Mutating a minibinder against the HRDE-1 PAZ domain

The target is the PAZ domain of HRDE-1, an Argonaute protein from Caenorhabditis elegans. The site spans helices, a strand and nearby loops.

Target sequence: DAAELEHAFGERGNTKRCIEEALKGLDVECTHLKGNLIRVSSIAENNAENTSFMMKDDKGEREVTVAEYFLLQYNIKLKYPRLPLVVSKRFKHESFFPMELLRIAP

Starting binder, 73 residues: SEEAENNPEPLPGESPAAFRMRRHRRRRRPLRRIAAAVRRLRIRKMRAGDPAAAERLRHYYIGLLFLSRPPSQ

Co-folded model of the target and the binder:
Amino acid sequence: DAAELEHAFGERGNTKRCIEEALKGLDVECTHLKGNLIRVSSIAENNAENTSFMMKDDKGEREVTVAEYFLLQYNIKLKYPRLPLVVSKRFKHESFFPMELLRIAP
Amino acid sequence: SEEAENNPEPLPGESPAAFRMRRHRRRRRPLRRIAAAVRRLRIRKMRAGDPAAAERLRHYYIGLLFLSRPPSQ
Repeated sequence: DAAELEHAFGERGNTKRCIEEALKGLDVECTHLKGNLIRVSSIAENNAENTSFMMKDDKGEREVTVAEYFLLQYNIKLKYPRLPLVVSKRFKHESFFPMELLRIAP
Repeated sequence: SEEAENNPEPLPGESPAAFRMRRHRRRRRPLRRIAAAVRRLRIRKMRAGDPAAAERLRHYYIGLLFLSRPPSQ
């Protein structure tokens, strides 16, 4: 029955879906880029310490974590790098955002 | 009107204070959605059977608090 299924799914999957349903479609403001709005699509399973991508510079490519990227690009040392990343899809591009830098848009 | 309420820019003749108040009112619905999620997370944290699950719930809770912060100023 429903209560037993809810109990069985009481782990991380159900919780993540709950958070996603609360946030999906909301516009949030980027505090590191004033005036920049993003729309929440989902919540990532991973965080700024364990999500990496290839960053290009004039000397080639290097692999950086999201946490390293914000330090290098914005001179921001994340205080809560282990919070799950927010995923935003706009124009078929995915972007990852540290939650500590986001606010519900005014 | 709903159109005026949702306008991201100040309306003709709207003071900066009135503009900020209108923008603040628009945050109520998203904040209620977040508050409901926070309540559900607290219940799940109380039921969590292992430390890893409790820590993940704590992280979700912290993230939601950041999103709920008022604008600085």

The binder initially sets its second and third helices against a hydrophobic patch that includes target I19, L23, L83 and I104. Every structure and outcome here is a computed prediction, with no experiment behind it. Each candidate is made from, and compared with, the current lead, which changes only where stated.

1. Binder S72, in a loop, grazes target R103. What is the predicted binding outcome of S72→N? Probably a reduction. N72 also only grazes R103, while binder L64 loses its packing against target I19. The local contacts offer no explanation.

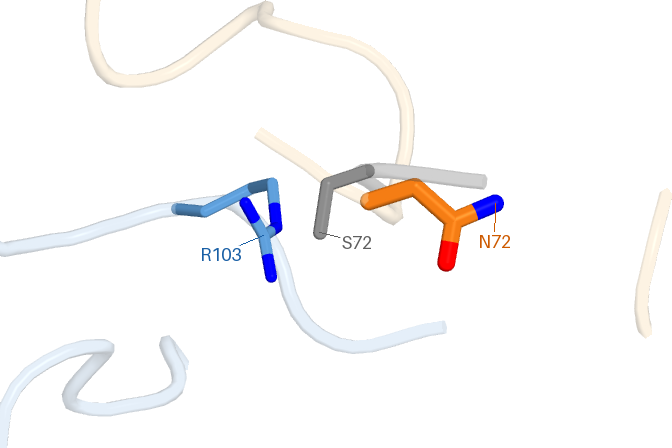
S72→N beside target R103, with the old side chain gray, the new one orange and the target's residues blue. These views use one predicted model apiece and draw its polar contacts as dashes; only those that persist from model to model count as bonds in the text.

2. Binder R56, in the third helix, has no lasting target contact. Could R56→E give a tighter hold? No, a far looser one is predicted, with no reliable bound arrangement. The contacts do not explain this, though reversing the charge may disturb the binder's fold or longer-range electrostatics.

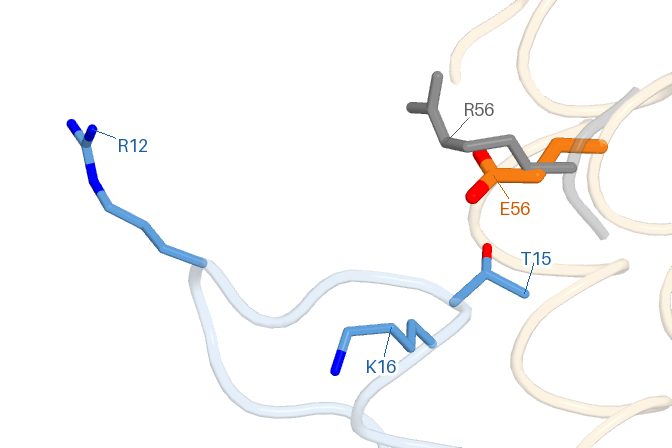
R56→E with target R12, T15 and K16.

3. Binder A37, in the second helix, brushes target A22. Does A37→V make a stronger binder, a weaker one, or no difference? A stronger one is predicted, and it becomes the current lead. V37 packs against target L5, binder R40 and L41 reach target F9, and R40 forms a salt bridge with target E6. The larger nonpolar side chain plausibly helps engage this target helix.

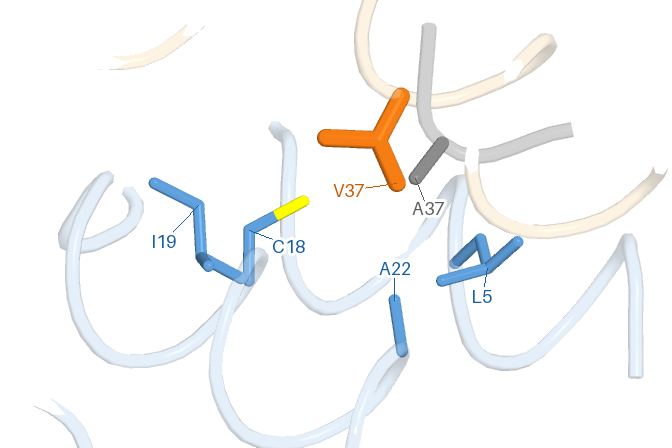
A37→V with target L5, C18, I19 and A22.

4. Binder R26 pairs with target D27 and hydrogen-bonds to the target's P106 backbone, while binder I62 rests on target Y80 and L83. How would a binder carrying R26→K/I62→S fare? It is predicted to be far worse, and cannot be placed reliably. Serine gives up hydrophobic surface and lysine is less versatile at hydrogen bonding, so either could be responsible.

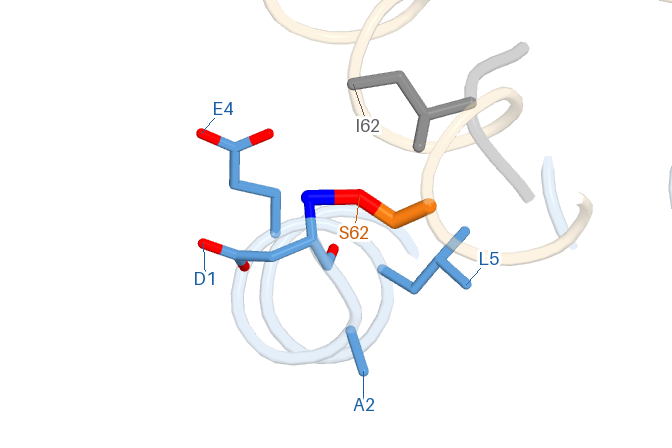
I62→S, with the old binder laid onto the new pose, and target D1, A2, E4 and L5.

5. Binder L57 touches target T15, binder Y60 covers target T15, I19 and P84, and binder R69 lies against the like-charged target R103. Does L57→N/Y60→L/R69→Q compromise predicted binding? Yes, severely. No dependable complex emerges, and the damage cannot be assigned to one mutation.

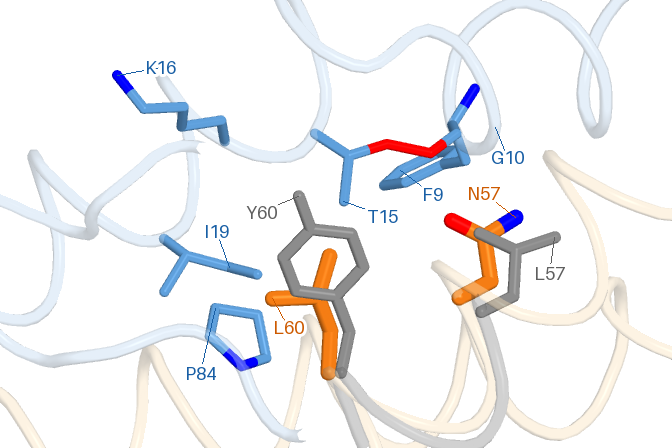
L57→N/Y60→L with target F9, T15, I19 and P84.

6. Binder Y60 covers target T15, I19 and P84, and binder F66 meets target Y80, L83 and E100. How would Y60→S/F66→M change the modelled interaction? It would strengthen it greatly, and this becomes the current lead. S60 only skims T15, and M66 retains E100. The binder shifts, bringing its H24 against target I104 and P106, with a hydrogen bond to the I104 backbone. Shedding bulk may allow a better overall fit.

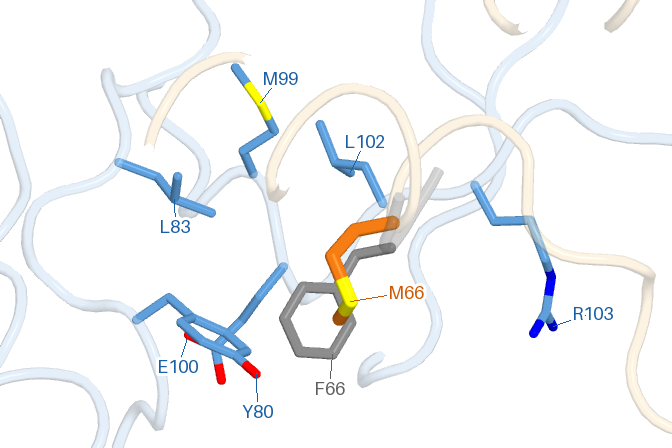
F66→M with target Y80, L83, M99 and E100.

7. Binder H59 contacts target L83, while binder L67 contacts target M99 and L102 and bonds backbone to backbone with target I104. What is the predicted outcome of H59→D/L67→I? No meaningful shift. D59 only brushes target R82 and L83, and I67 meets target L23 and L102. The backbone bond survives, which may explain the tolerance.

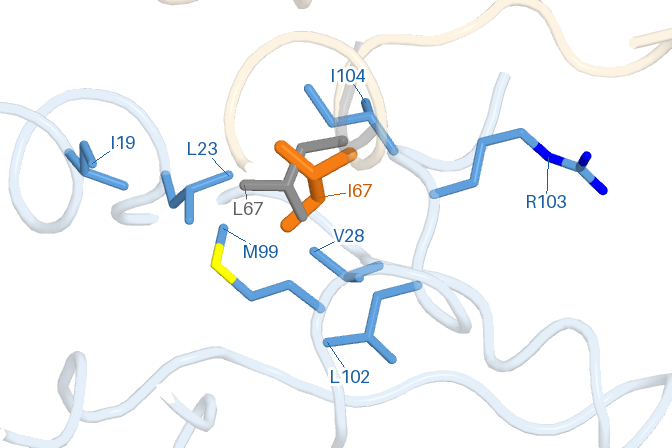
L67→I with target L23, M99, L102 and I104.

8. Binder H59 leans on target L83. Could H59→N tighten the hold? No, the predicted hold stays similar. Asparagine also reaches L83, suggesting that the histidine ring is dispensable.

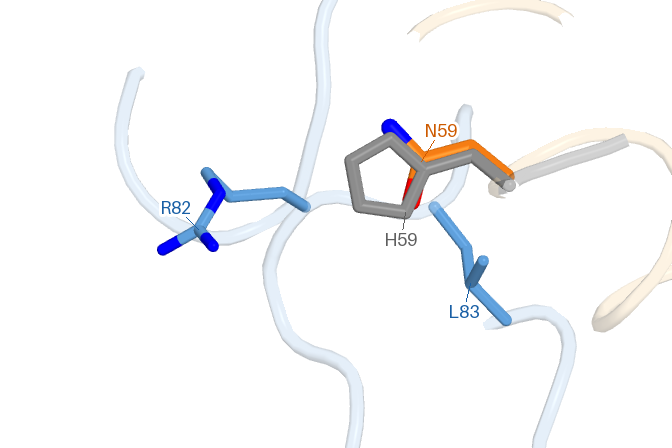
H59→N with target R82 and L83.

9. Binder H59 touches target L83, and binder M66 touches target E100. Is H59→N/M66→F predicted to bind more strongly, more weakly, or about the same? About the same. N59 adds target R82, and F66 regains target Y80 and L83. Since restoring phenylalanine has no evident cost, the gain in candidate 6 probably comes from Y60→S.

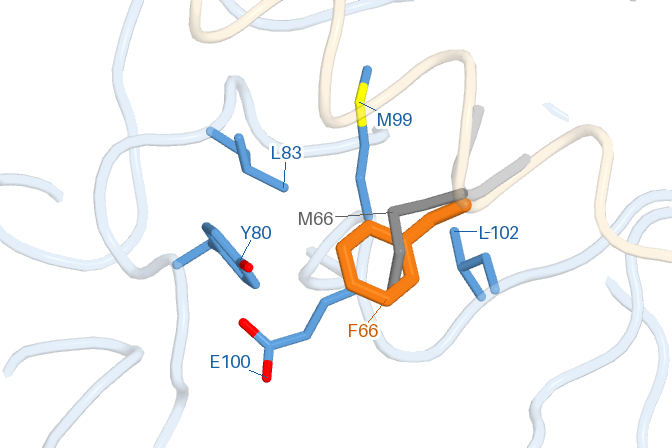
M66→F with target Y80, L83 and E100.

10. Binder H24 contacts target I104 and P106, hydrogen-bonding to the I104 backbone, and binder V37 sits on target L5 and F9. How would H24→Y/V37→A fare against the current lead? Worse, by prediction. Y24 keeps the packing but loses the hydrogen bond. A37 meets target L5, E6 and F9, while binder R44 loses its salt bridge to E6. Either mutation could contribute.

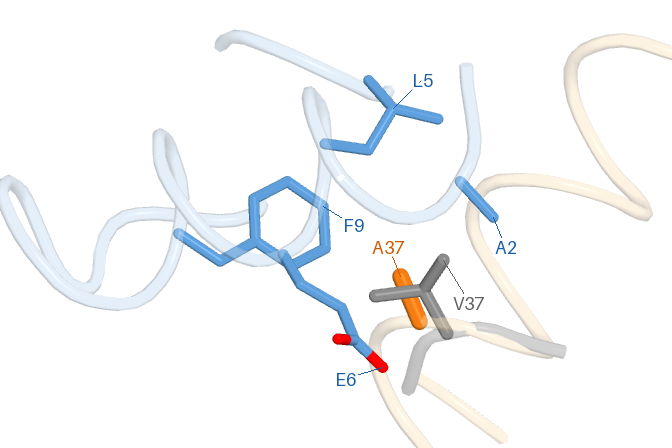
V37→A with target A2, L5, E6 and F9.

11. Binder L31, in the second helix, nestles among target A22, L23 and I104; binder H59 and M66 touch target L83 and E100, respectively. Does L31→T/H59→N/M66→F compromise predicted binding? Yes, greatly, leaving no reliable placement. Only L31→T separates this from candidate 9, so threonine is probably too short and polar for that hydrophobic patch.

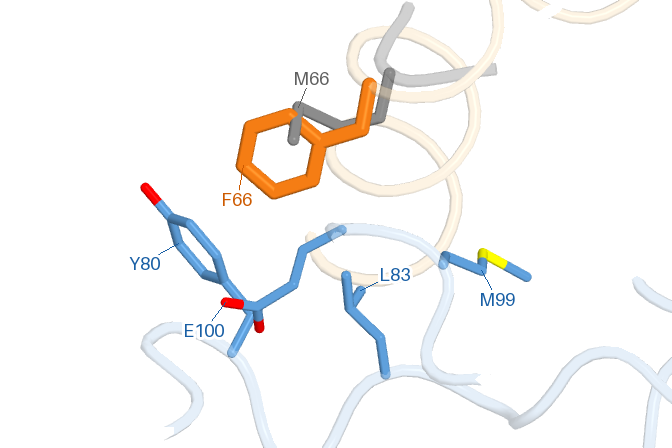
M66→F with target Y80, L83, M99 and E100.

12. Binder L31 contacts target A22, L23 and I104, binder S60 skims target T15, and binder M66 meets target E100. How would L31→T/S60→Y/M66→F change the modelled interaction? It would weaken it greatly. T31 scarcely reaches I104, although Y60 covers target T15, K16, I19 and P84 and F66 adds target Y80. The binder shifts and its H24 leaves I104, suggesting that the fit gained in candidate 6 is undone.

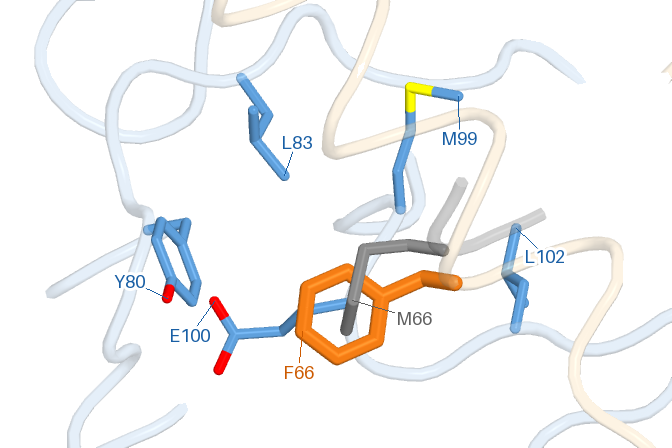
M66→F with target Y80, L83, E100 and L102.

13. Binder L31 lies against target A22, L23 and I104, binder V37 against target L5 and F9, and binder S72 lightly against target R103. What is the predicted outcome of L31→V/V37→N/S72→Y? A reduction. V31 loses A22, N37 keeps the same neighbours, and Y72 meets target T31, K34 and R103. Less reach at 31 or polarity at 37 may outweigh the added packing.

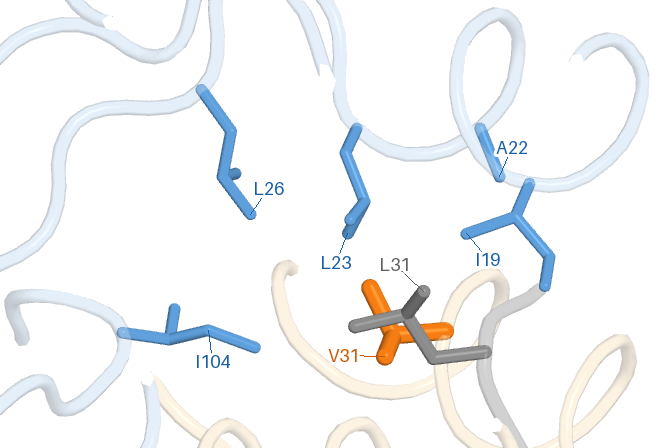
L31→V with target A22, L23 and I104.

14. Binder E55 and S72 lightly touch target R82 and R103, respectively. Could E55→D/S72→R give a tighter hold? No, a similar one is predicted. D55 has no steady partner, and R72 lies against target K34 and R103, where repulsion between positive charges may offset the packing.

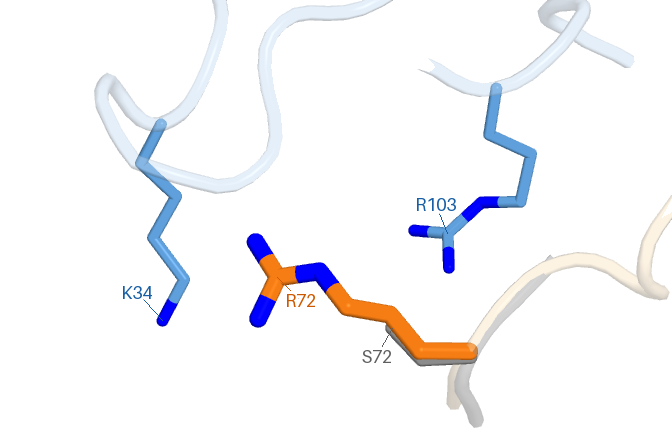
S72→R with target K34 and R103.

15. Binder H59 contacts target L83, binder M66 contacts target E100, and binder S72 grazes target R103. Is H59→N/M66→F/S72→N stronger, weaker or unchanged in predicted binding? Slightly stronger, and it becomes the current lead. N59 adds target R82, F66 adds target Y80 and L83, and binder E55 forms a salt bridge with R82. Candidate 9 shares these contacts, however, and N72 still only grazes R103, so the small gain is unexplained.

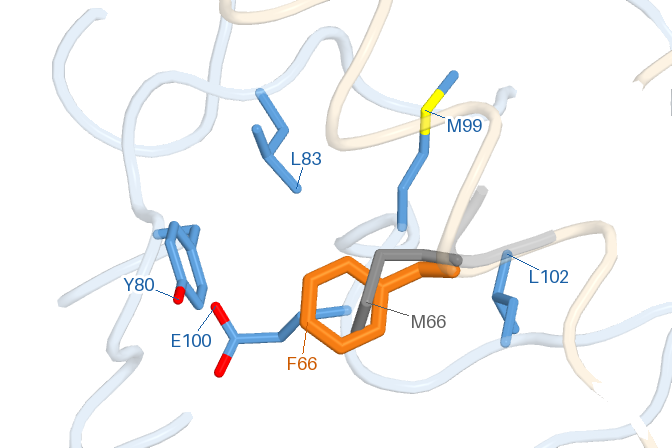
M66→F with target Y80, L83, M99, E100 and L102.

16. Binder E3, in the first helix, has no steady target contact, and binder S60 skims target T15 and P84. How would a binder carrying E3→A/S60→Y fare? It is predicted to do worse. Y60 packs against target T15, K16, I19 and P84, but binder I34 loses target C18 and I19, and binder R23 loses its bond to target P106. Tyrosine is the likelier cause, perhaps propping the second helix away.

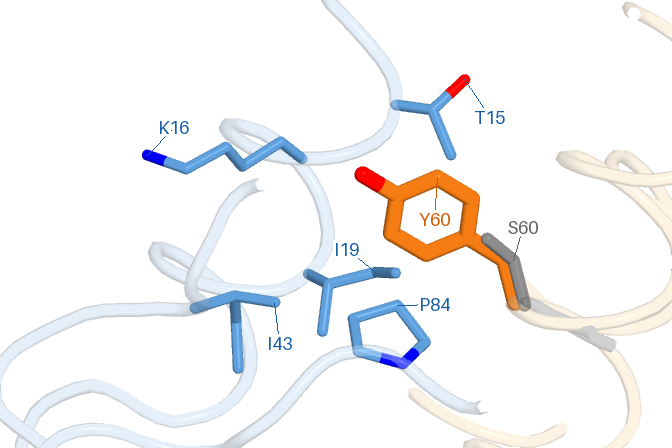
S60→Y with target T15, K16, I19 and P84.

17. Binder N59 rests against target R82 and L83. Does N59→L compromise predicted binding? No, it matches the current lead. Leucine keeps the same partners, suggesting that this position accepts polar and nonpolar side chains alike.

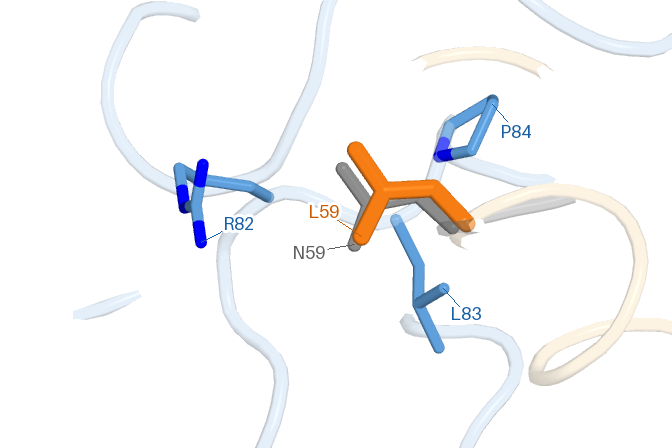
N59→L with target R82, L83 and P84.

18. Binder L31 sits among target A22, L23 and I104, while binder S60 brushes target T15 and P84. How would L31→T/S60→Y change the modelled interaction? It would weaken it greatly. T31 hardly meets I104, Y60 covers target T15, I19 and P84, and the binder shifts, pulling its H24 off I104. The drop exceeds that of candidate 16, consistent with losing a hydrophobic anchor at 31.

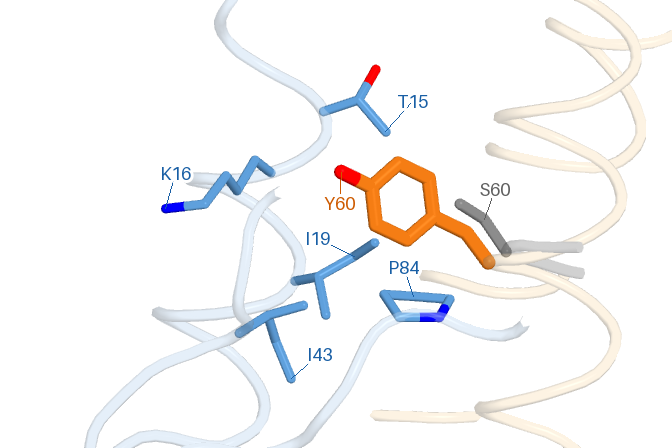
S60→Y with target T15, I19, I43 and P84.

19. Binder R27 leans on target L26, binder R28 grazes target I104, and binder R56 sits near the like-charged target R12. What is the predicted outcome of R27→I/R28→V/R56→E? A reduction. I27 makes only glancing contacts, V28 packs against I104, and E56 finds no steady partner. R56→E is a suspect, given candidate 2, but the other mutations may contribute.

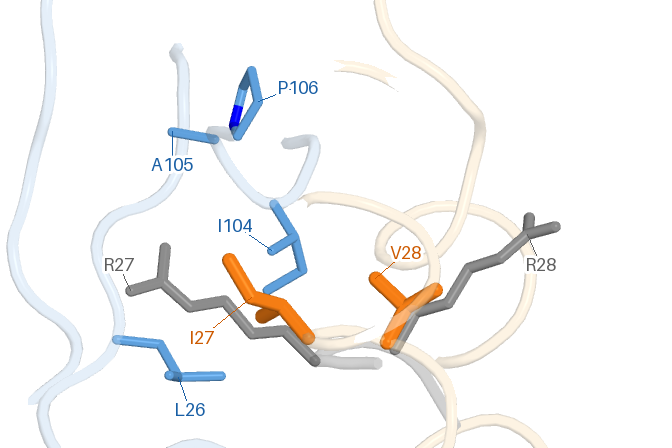
R27→I/R28→V with target L26, I104, A105 and P106.

The best design overall is candidate 15. It differs from the start by A37→V/H59→N/Y60→S/S72→N and is predicted to bind far better, with a confidently modelled interface.

Final binder: SEEAENNPEPLPGESPAAFRMRRHRRRRRPLRRIAAVVRRLRIRKMRAGDPAAAERLRNSYIGLLFLSRPPNQ

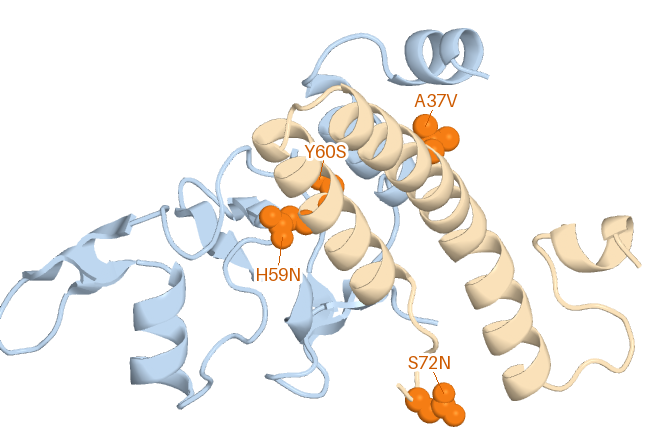
The final complex, with the target pale blue, the binder pale orange and the side chains that differ from the start as orange spheres.

The predictions favor a hydrophobic face on the binder's second helix, with leucine at 31 against target A22, L23 and I104, and valine at 37 against target L5 and F9. Binder I34 and V38 extend that face. Polar contacts flank it: binder R23 and H24 hydrogen-bond to the target backbone at P106 and I104, and binder R44 pairs with target E6.

On the third helix, the favored design has a small serine at 60 and nonpolar side chains at 62 and 64, facing target Y80, L83 and I19. Phenylalanine or methionine serves at 66, and leucine or isoleucine at 67, with the backbone bond to target I104 intact. Binder position 59 is tolerant, and 72 shows no consistent preference.

The predictions argue against threonine at binder position 31, glutamate at 56 and, on evidence from combined mutations, tyrosine at 60. That tyrosine touches more of the target than serine does, yet the smaller side chain appears to let the whole binder sit better.